Mutations at the interface between an antibody Fv and a bacterial ribonuclease domain-containing protein

The target is a bacterial ribonuclease domain-containing protein, or possibly one domain of it: MVLFLFWQALPPAAAGQGTAAEPSSRATREAQVPEKAREVLAEIQKRNGEPLPGYVGGRVFGNRERRLPHGDYREYDVNPKRPGKNRGTERIVIEQRTGKAYYSRDHYETFTPMN

The starting binder is an antibody Fv with these heavy-chain and light-chain variable domains: VH: QVQLVQSGAEVKKPGASVKVSCKASGYTFTDYTISWVRQAPGQGLEWMGVIYYRGNTRYAQKLQGRVTMTTDTSTSTAYMELRSLRSDDTAVYYCARRYLAILDVWGQGTTVTVSS VL: DIQMTQSPSSLSASVGDRVTITCRASEDIDNYLSWYQQKPGKAPKLLIYAADNLHTGVPSRFSGSGSGTDFTLTISSLQPEDFATYYCQQSFNGFTFGQGTKLEIK

Predicted starting complex, target first:
């Protein structure tokens, strides 16, 4: 029953907490992900892929420039939709089968793995 | 009405451990995360780490391997344990409620003194 | 680690003065910057988040500005209750506080 594979996919939080080997990746510029973006991802996961109230998200991301591995992606804003303010360029992209997530500060020009 | 109440002051010897509690009330505990911040005497604020509602954590690099943060959702309580204490761990330890990287409600602080 | 440097480390001012405190990040943190007020023996209180958003209940004499690496907290007309230590804090990667700025009565 192949359909049970995605049902058995654990949320990223099940990757273990407080592991001694959790990457204390040096805070290099290439690895930087805003703390807000990490919490927005956690909220999306808590909501089973639904964006936070007042946020745009859950739409297909086509990965047309193939900057990410092949997969089924959904895109999410990191900042809420606000009257009179632009949405900004910060995005989260989540691969639906694996839960692998990527942060982009520049509207999909570059990606940083979040998990 | 939103409130974080921390356990009382502790005096410890070098090499010991301390576990500070932080009881939350006035809100749905699992809707927020808890960060821990400490302040050595006469010094600034130092972030220690965060525990998310699912129990996963992120710790400050300098404390990695010595700190453990946990929660008990049945009692709406967060815990911070610091092991292998040194004299420079003497500080006031705060818990703070966190939502979307904002620390909006703080506990009263717990003084931990490490001396021989 | 992202270093946060506040300036000045301390200052003296009179009630009614306009006060400006600056915070510089060692790298671009967009608008992921908060300001806190702390009085002796008390926990910090949030004033400003996302560089320029006033937290609920904070008096309108407080304002924040800046983005990228340079940020400013302004108190437009200093009141007696504003004498405290002020901290900036980045949340772009981990959390880092500035060293604090002590505001004293002149």
């Amino acid at each position: 029953m192949v359909l049970f594979l995605f049902w058995q996919a654990l949320p990223p939080a099940a990757a273990g907490q407080g592991t001694a080997a959790e990457p204390s990746s040096r805070a290099t510029r290439e690895a930087q992900v805003p703390e807000k973006a990490r919490e927005v991802l956690a909220e999306i996961q808590k909501r089973n892929g639904e964006p936070l109230p007042g946020y745009v998200g859950g739409r297909v991301f086509g990965n047309r420039e193939r900057r990410l591995p092949h997969g089924d992606y959904r895109e999410y804003d990191v900042n809420p939709k606000r009257p009179g303010k632009n949405r900004g360029t910060e995005r989260i992209v989540i691969e639906q089968r694996t839960g692998k997530a990527y942060y982009s500060r520049d509207h999909y020009e570059t990606f940083t793995p979040m998990n | 009405q939103v409130q974080l109440v921390q356990s009382g002051a502790e005096v410890k010897k070098p090499g010991a451990s301390v576990k500070v509690s932080c009881k939350a009330s006035g809100y749905t505990f699992t809707d927020y995360t808890i960060s821990w911040v400490r302040q050595a005497p006469g010094q600034g604020l130092e972030w220690m780490g965060v525990i998310y509602y699912r129990g996963n954590t992120r710790y400050a690099q300098k404390l990695q391997g010595r700190v453990t943060m946990t929660t008990d959702t049945s009692t709406s309580t967060a815990y911070m344990e610091l092991r292998s204490l040194r004299s420079d761990d003497t500080a006031v330890y705060y818990c703070a409620r966190r939502y979307l990287a904002i620390l909006d409600v703080w506990g009263q602080g717990t003084t931990v003194t490490v001396s021989s | 680690d992202i270093q946060m440097t506040q300036s000045p480390s301390s200052l003296s001012a009179s009630v009614g003065d306009r006060v400006t405190i600056t915070c510089r990040a060692s790298e671009d943190i967009d608008n992921y910057l908060s300001w806190y007020q702390q009085k002796p023996g008390k926990a910090p209180k949030l004033l400003i988040y996302a560089a320029d958003n006033l937290h609920t209940g904070v008096p309108s004499r407080f304002s924040g500005s800046g983005s990228g690496t340079d940020f400013t907290l302004t108190i437009s007309s200093l009141q007696p209750e504003d004498f405290a230590t002020y901290y900036c804090q980045q949340s772009f990667n981990g959390f880092t506080f500035g060293q604090g700025t002590k505001l004293e009565i002149k």

Numbering is sequential along each chain and follows no antibody scheme. Binder residues are labelled heavy-chain or light-chain, and all others belong to the target.

The site centres on a target helix running from Glu35 to Lys46. The heavy-chain loops lie along it, while the light chain meets its first turn and the loop residues Gln32, Pro34, Glu90 and Arg105. All structures and outcomes here are computed predictions, not experimental measurements. Each mutant is made from and compared with the working design, the best found up to that point.

1. If the binder undergoes mutation of heavy-chain tyrosine 52 to leucine, its complex with the target is predicted to form less readily. The CDR-H2 tyrosine rests against Glu39, and a leucine may not replace its broad, flat surface. The mutant has no reliable pose in which to check this, and it is dropped.

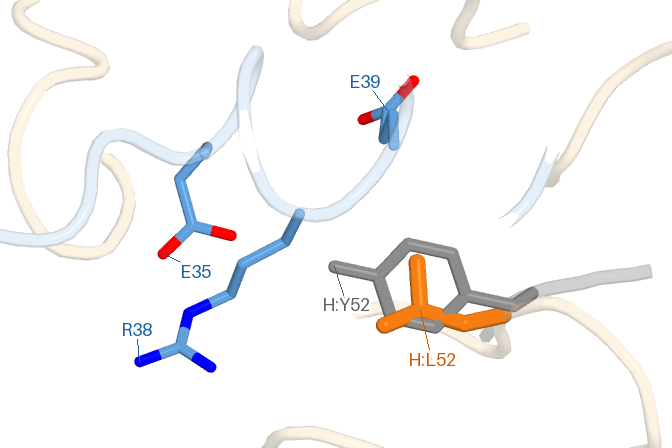
Heavy-chain tyrosine 52 to leucine is shown near Glu35, Arg38 and Glu39, with the old side chain gray, the new one orange and target residues blue. Throughout, dashed lines are the polar contacts of just the one model drawn; only those that persist from model to model count as bonds in the text.

2. With heavy-chain glycine 55 to threonine, light-chain aspartate 28 to glutamate and light-chain asparagine 93 to threonine, predicted binding comes out weaker than for the working design. The CDR-L1 aspartate forms a salt bridge with Arg105, whereas the other two residues only graze the target. The new contacts are uncertain, no single mutation can be blamed, and none is kept.

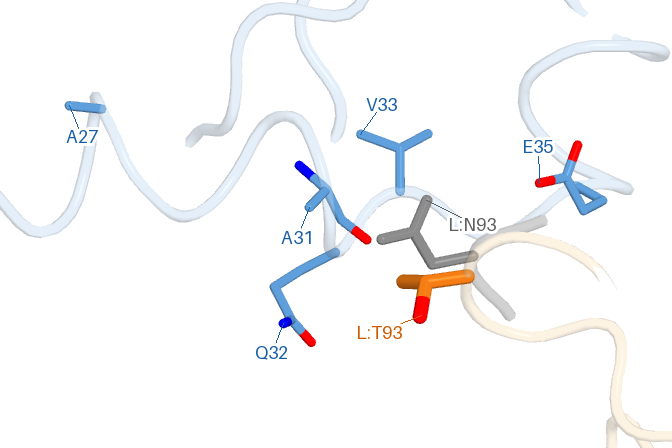
Light-chain asparagine 93 to threonine is shown beside target Gln32, Val33 and Glu35.

3. Changing light-chain tyrosine 32 to serine greatly weakens predicted binding. This CDR-L1 tyrosine lies against Pro34, Lys36 and Glu90 and hydrogen-bonds to Glu90. The mutant cannot be placed with confidence, but serine is presumably too short to make these contacts. The tyrosine stays.

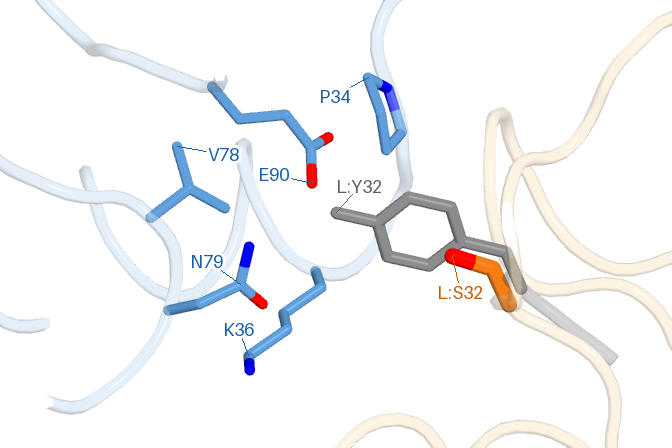
Light-chain tyrosine 32 to serine is overlaid on the earlier pose, among target Pro34, Lys36 and Glu90.

4. On mutation of light-chain aspartate 30 to glutamine, the complex is expected to form more readily. The CDR-L1 aspartate pairs with Arg105 but sits near the negative charge of Glu90. Neutral glutamine hydrogen-bonds to Glu90 and Tyr103 and leans on Arg105, so relief of repulsion may outweigh the lost salt bridge. The pose also shifts, bringing light-chain Asn53 into a hydrogen bond with Arg82. This mutant becomes the working design.

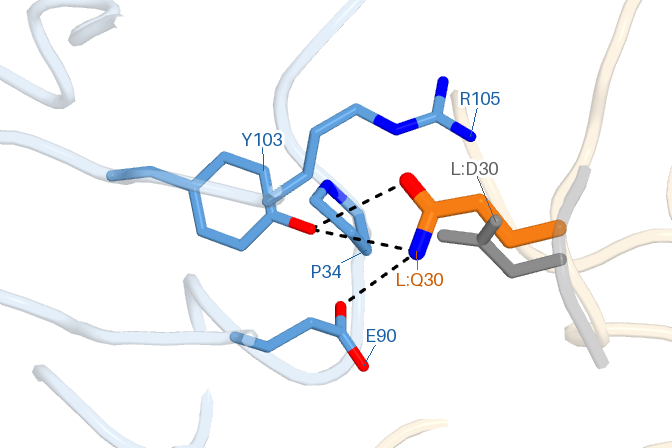
Light-chain aspartate 30 to glutamine is shown with target Glu90, Tyr103 and Arg105.

5. With heavy-chain aspartate 31 to leucine, heavy-chain tyrosine 99 to tryptophan and light-chain tyrosine 32 to tryptophan, computed binding comes out far weaker. Both heavy-chain residues make only glancing contact near Glu43, whereas the light-chain tyrosine is closely engaged. Its replacement is the likeliest cause, though the combined mutations and the lack of a credible pose leave this open. All are discarded.

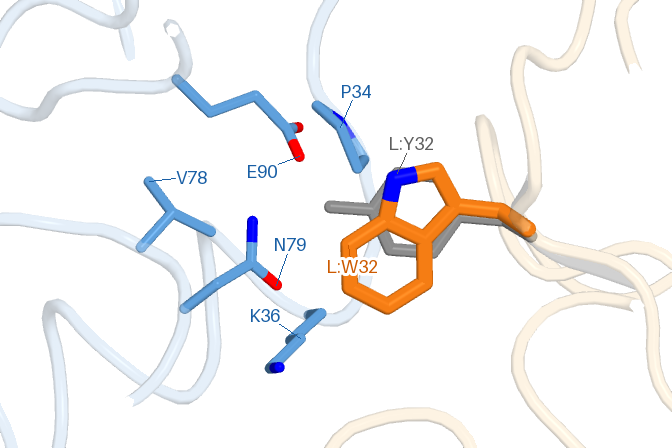
Light-chain tyrosine 32 to tryptophan is overlaid on the earlier pose, near target Pro34, Lys36 and Glu90.

6. Changing light-chain glutamine 30 to tyrosine sharply weakens modelled binding. The tyrosine lies against Arg105 and hydrogen-bonds to it, but gives up the bonds to Glu90 and Tyr103. As the pose moves, light-chain Asp28 loses its salt bridge to Arg105, suggesting that the bulky ring disturbs this polar network. Glutamine is retained.

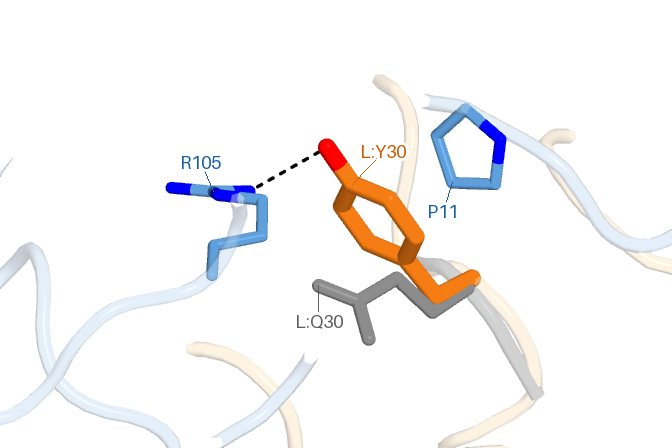
Light-chain glutamine 30 to tyrosine is shown near target Pro11 and Arg105, with the old binder overlaid on the new pose.

7. If the binder undergoes mutation of light-chain tyrosine 32 to phenylalanine, the complex is predicted to form far less readily. Only the hydroxyl is removed, yet no dependable pose remains. This suggests that the hydrogen bond to Glu90 matters and that the ring alone is insufficient. The mutant is dropped.

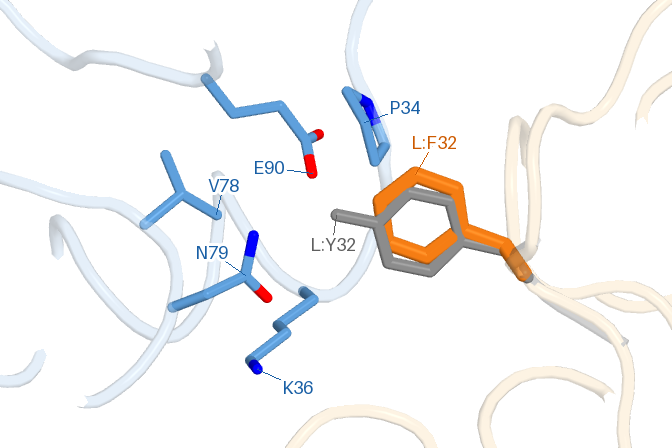
Light-chain tyrosine 32 to phenylalanine is superimposed on the earlier pose, beside target Pro34, Lys36 and Glu90.

8. With light-chain glycine 94 to leucine, predicted binding comes out about equal to that of the working design. Both residues hydrogen-bond to Glu35 through the CDR-L3 backbone, which probably explains why the side chain makes little difference. Glycine remains.

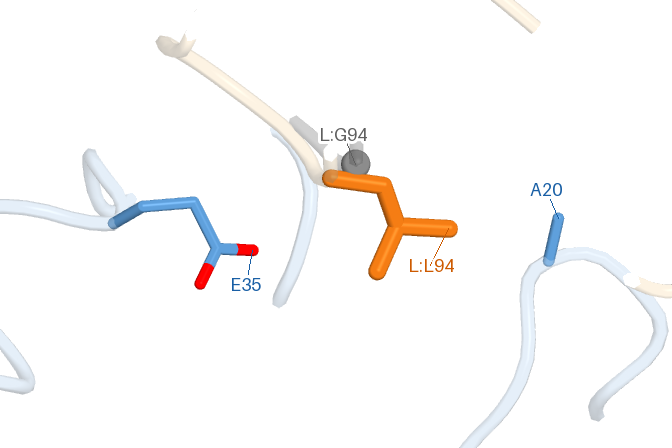
Light-chain glycine 94 to leucine is shown near target Ala20 and Glu35, with the old binder overlaid on the new pose.

9. Changing heavy-chain alanine 101 to aspartate greatly weakens computed binding. The CDR-H3 alanine fits against Glu35 and Lys36, and its backbone hydrogen-bonds to Glu39. The mutant's pose is uncertain, but a larger, negative side chain would probably be crowded and repelled between these glutamates. It is not kept.

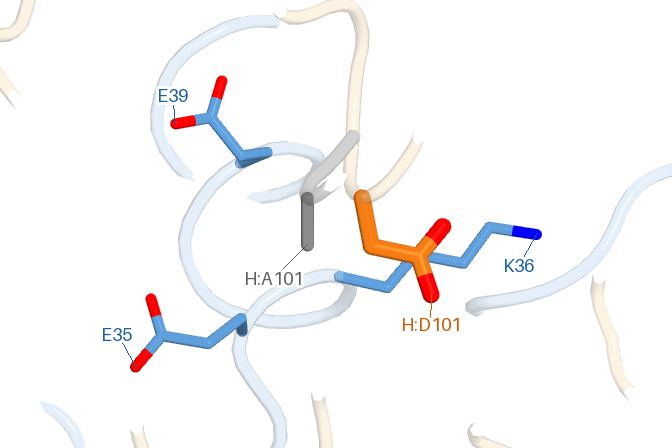
Heavy-chain alanine 101 to aspartate is shown with target Glu35, Lys36 and Glu39.

10. On mutation of heavy-chain leucine 100 to arginine, the complex is expected to form less readily. The CDR-H3 leucine nestles among Lys36, Glu39, Val40 and Leu52. Arginine keeps the backbone bond to Glu39 and adds a hydrogen bond to Tyr55, but leaves Val40 and Leu52, which seem to prefer a nonpolar partner. The shifted pose gains CDR-H2 contacts but breaks the salt bridge from heavy-chain Arg98 to Glu39. Leucine stays.

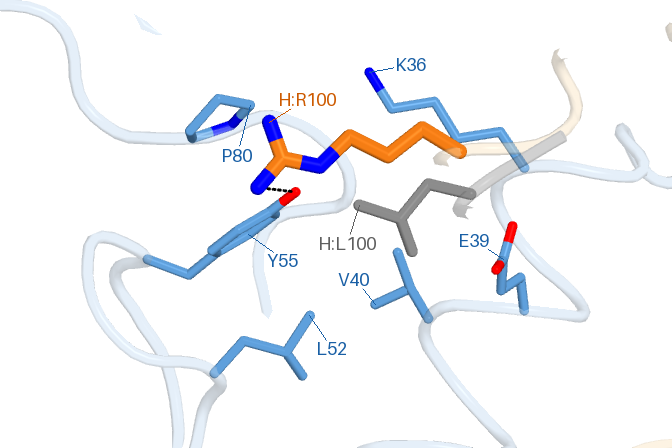
Heavy-chain leucine 100 to arginine is shown among target Lys36, Glu39, Val40, Leu52 and Tyr55.

11. With heavy-chain asparagine 56 to tyrosine, light-chain glutamine 30 to aspartate and light-chain phenylalanine 92 to leucine, modelled binding comes out far weaker. The asparagine has no lasting target contact, and the phenylalanine covers Gln32 and Pro34. Restoring aspartate reverses mutant 4 and may renew the repulsion with Glu90, but its share is unknown and no trustworthy pose emerges. The working design is unchanged.

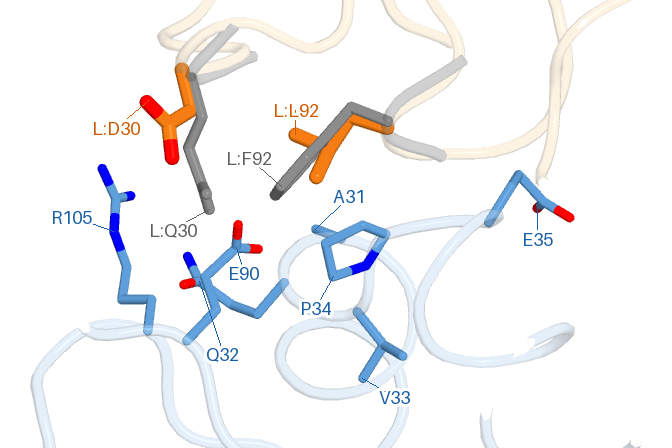
Light-chain phenylalanine 92 to leucine and light-chain glutamine 30 to aspartate are overlaid on the earlier pose, near target Gln32, Pro34, Glu90 and Arg105.

12. Combining heavy-chain leucine 100 to tyrosine, light-chain tyrosine 32 to lysine and light-chain serine 91 to phenylalanine greatly weakens predicted binding. Two well-packed side chains are replaced, and a large ring is added where the CDR-L3 serine skims Glu35. Any of these could contribute, and the new contacts are unresolved. None is carried forward.

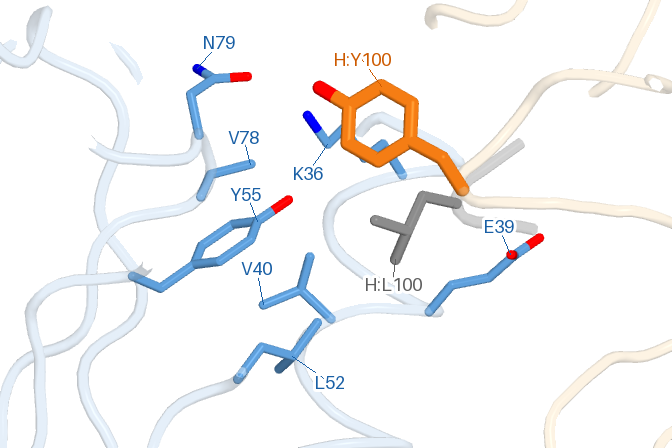
Heavy-chain leucine 100 to tyrosine is overlaid on the earlier pose, among target Glu39, Val40, Leu52 and Tyr55.

13. If the binder undergoes mutation of light-chain phenylalanine 92 to glycine, the complex is predicted to form more readily. This CDR-L3 position gives up its packing on Gln32 and Pro34 and its backbone bond to Glu35. In the shifted pose, light-chain Glu27 hydrogen-bonds to Gln32 and light-chain Ser91 settles against Glu35, while light-chain Gln30 loses its bond to Glu90 and light-chain Asn53 its bond to Arg82. Glycine may let the loop sit more comfortably, but the contacts alone do not explain the gain. This mutant becomes the working design.

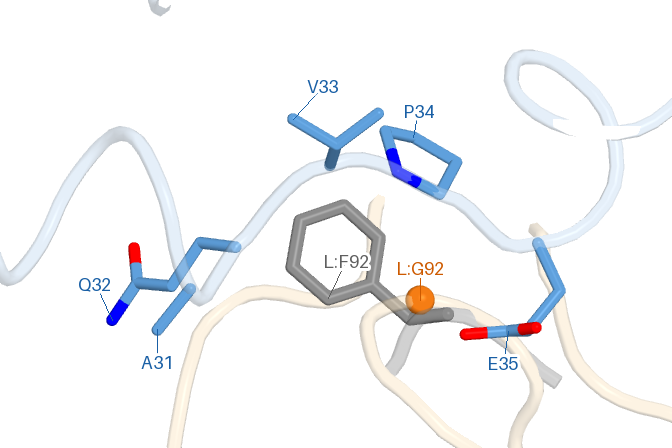
Light-chain phenylalanine 92 to glycine is shown beside target Gln32, Val33, Pro34 and Glu35.

14. With light-chain tyrosine 32 to aspartate, computed binding comes out far weaker. Aspartate gains a salt bridge with Lys36, but abandons Pro34 and puts a like charge beside Glu90 in place of a hydrogen bond. Heavy-chain Leu100 also loses its packing on Lys36 and Leu52. The new ion pair apparently cannot repay these losses, and tyrosine is retained.

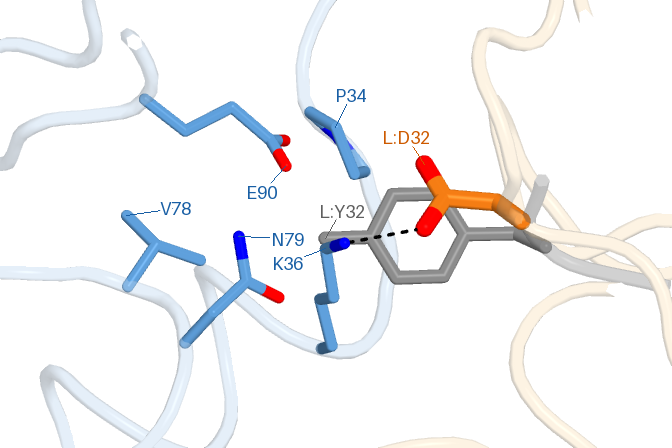
Light-chain tyrosine 32 to aspartate is shown with target Pro34, Lys36 and Glu90.

15. Combining heavy-chain threonine 30 to alanine, heavy-chain aspartate 31 to serine and light-chain tyrosine 32 to leucine sharply weakens modelled binding. The two CDR-H1 residues hold Lys46 by a backbone hydrogen bond and a salt bridge, respectively. The mutant, which cannot be reliably placed, lacks both that negative charge and the hydroxyl that reaches Glu90. Either loss may matter, and the mutant is discarded.

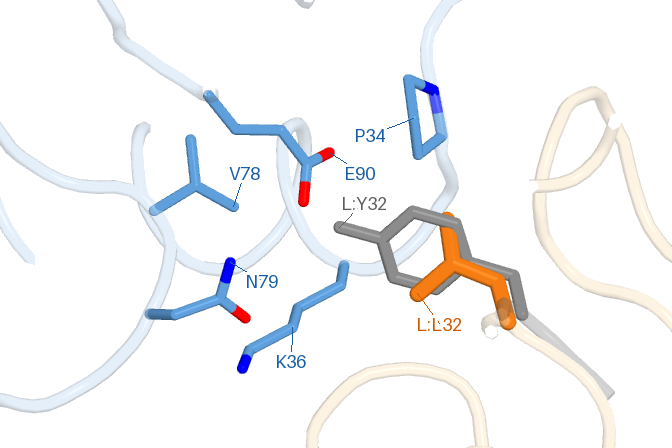
Light-chain tyrosine 32 to leucine is superimposed on the earlier pose, near target Pro34, Lys36 and Glu90.

16. On mutation of heavy-chain threonine 33 to isoleucine, the complex is expected to form more readily. The CDR-H1 threonine hardly reaches Glu39, whereas the larger isoleucine packs against it, plausibly filling a gap. Heavy-chain Tyr53 also gains packing and a hydrogen bond with Glu43, although heavy-chain Leu100 slips off Leu52. The mutation joins the working design.

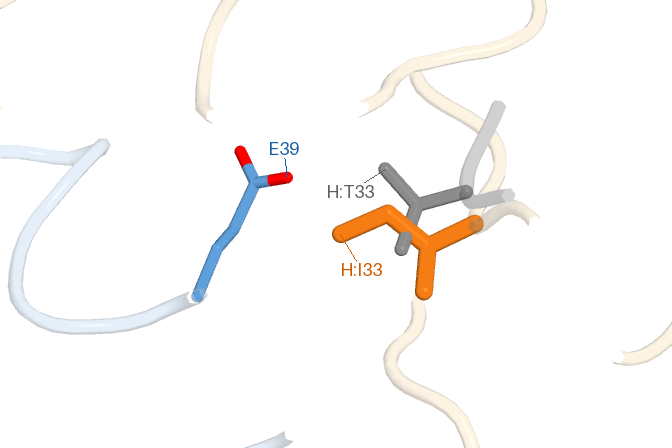
Heavy-chain threonine 33 to isoleucine is shown beside target Glu39.

17. With heavy-chain alanine 101 to glycine, heavy-chain leucine 103 to alanine and light-chain glutamate 27 to threonine, predicted binding comes out stronger. Glycine keeps the backbone bond to Glu39 but sheds the packing on Glu35 and Lys36. Heavy-chain position 103 has no stable target contact before or after, and the CDR-L1 threonine forgoes the hydrogen bond to Gln32. In CDR-H3, heavy-chain Tyr99 now meets Glu43 and heavy-chain Leu100 trades Lys36 for Val40 and Leu52, while heavy-chain Arg98 loses its salt bridge to Glu35. A better-seated loop may explain the gain, but no single mutation can be credited. All three are kept.

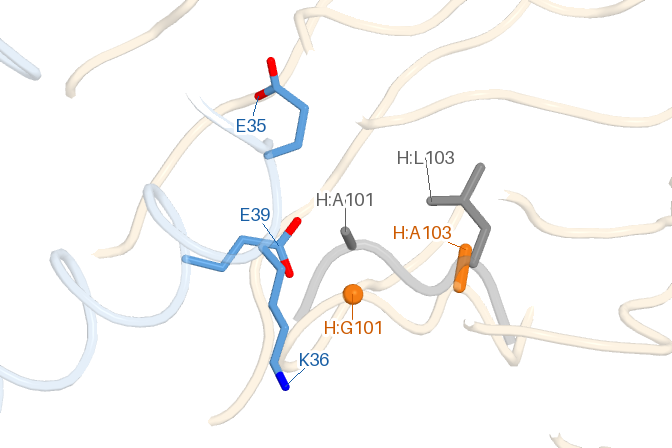
Heavy-chain alanine 101 to glycine and heavy-chain leucine 103 to alanine are shown with target Glu35, Lys36 and Glu39.

Mutant 17, which also carries the mutations from mutants 4, 13 and 16, is the best design overall. Its interface is confidently modelled, and its predicted binding is far better than that of the starting binder. Its sequence is: VH: QVQLVQSGAEVKKPGASVKVSCKASGYTFTDYIISWVRQAPGQGLEWMGVIYYRGNTRYAQKLQGRVTMTTDTSTSTAYMELRSLRSDDTAVYYCARRYLGIADVWGQGTTVTVSS VL: DIQMTQSPSSLSASVGDRVTITCRASTDIQNYLSWYQQKPGKAPKLLIYAADNLHTGVPSRFSGSGSGTDFTLTISSLQPEDFATYYCQQSGNGFTFGQGTKLEIK

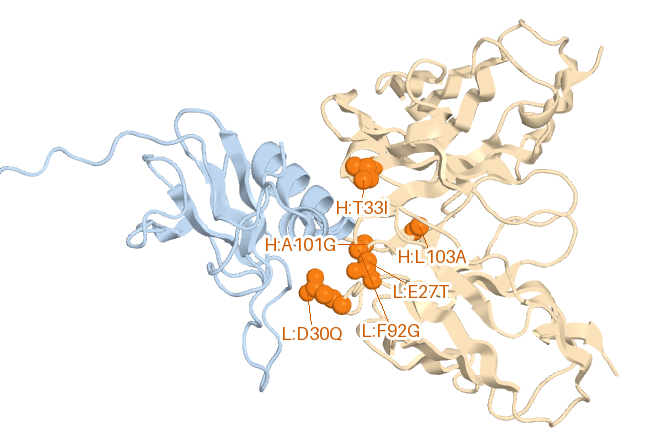
The final complex is shown with the target pale blue, the binder pale orange and the side chains that differ from the start as orange spheres.

The predictions favor a binder that surrounds Glu35 and Glu39 with backbone hydrogen bonds from CDR-L3 and CDR-H3 and with positive charges from heavy-chain Arg58 and heavy-chain Arg98, while heavy-chain Asp31 pairs with Lys46. Along the helix, they prefer isoleucine at heavy-chain position 33, tyrosine at heavy-chain position 52 and a nonpolar leucine at heavy-chain position 100, facing Val40 and Leu52. Their clearest preference is for tyrosine at light-chain position 32, which offers both a ring and a hydroxyl. Neutral, polar glutamine suits light-chain position 30, between Glu90 and Arg105.

Glycine is favored at light-chain position 92 and is at least tolerated at heavy-chain position 101, so more side-chain contact is not always an advantage. The predictions argue against acidic side chains close to Glu35, Glu39 or Glu90, a bulky ring at light-chain position 30, arginine at heavy-chain position 100 and replacement of light-chain Tyr32.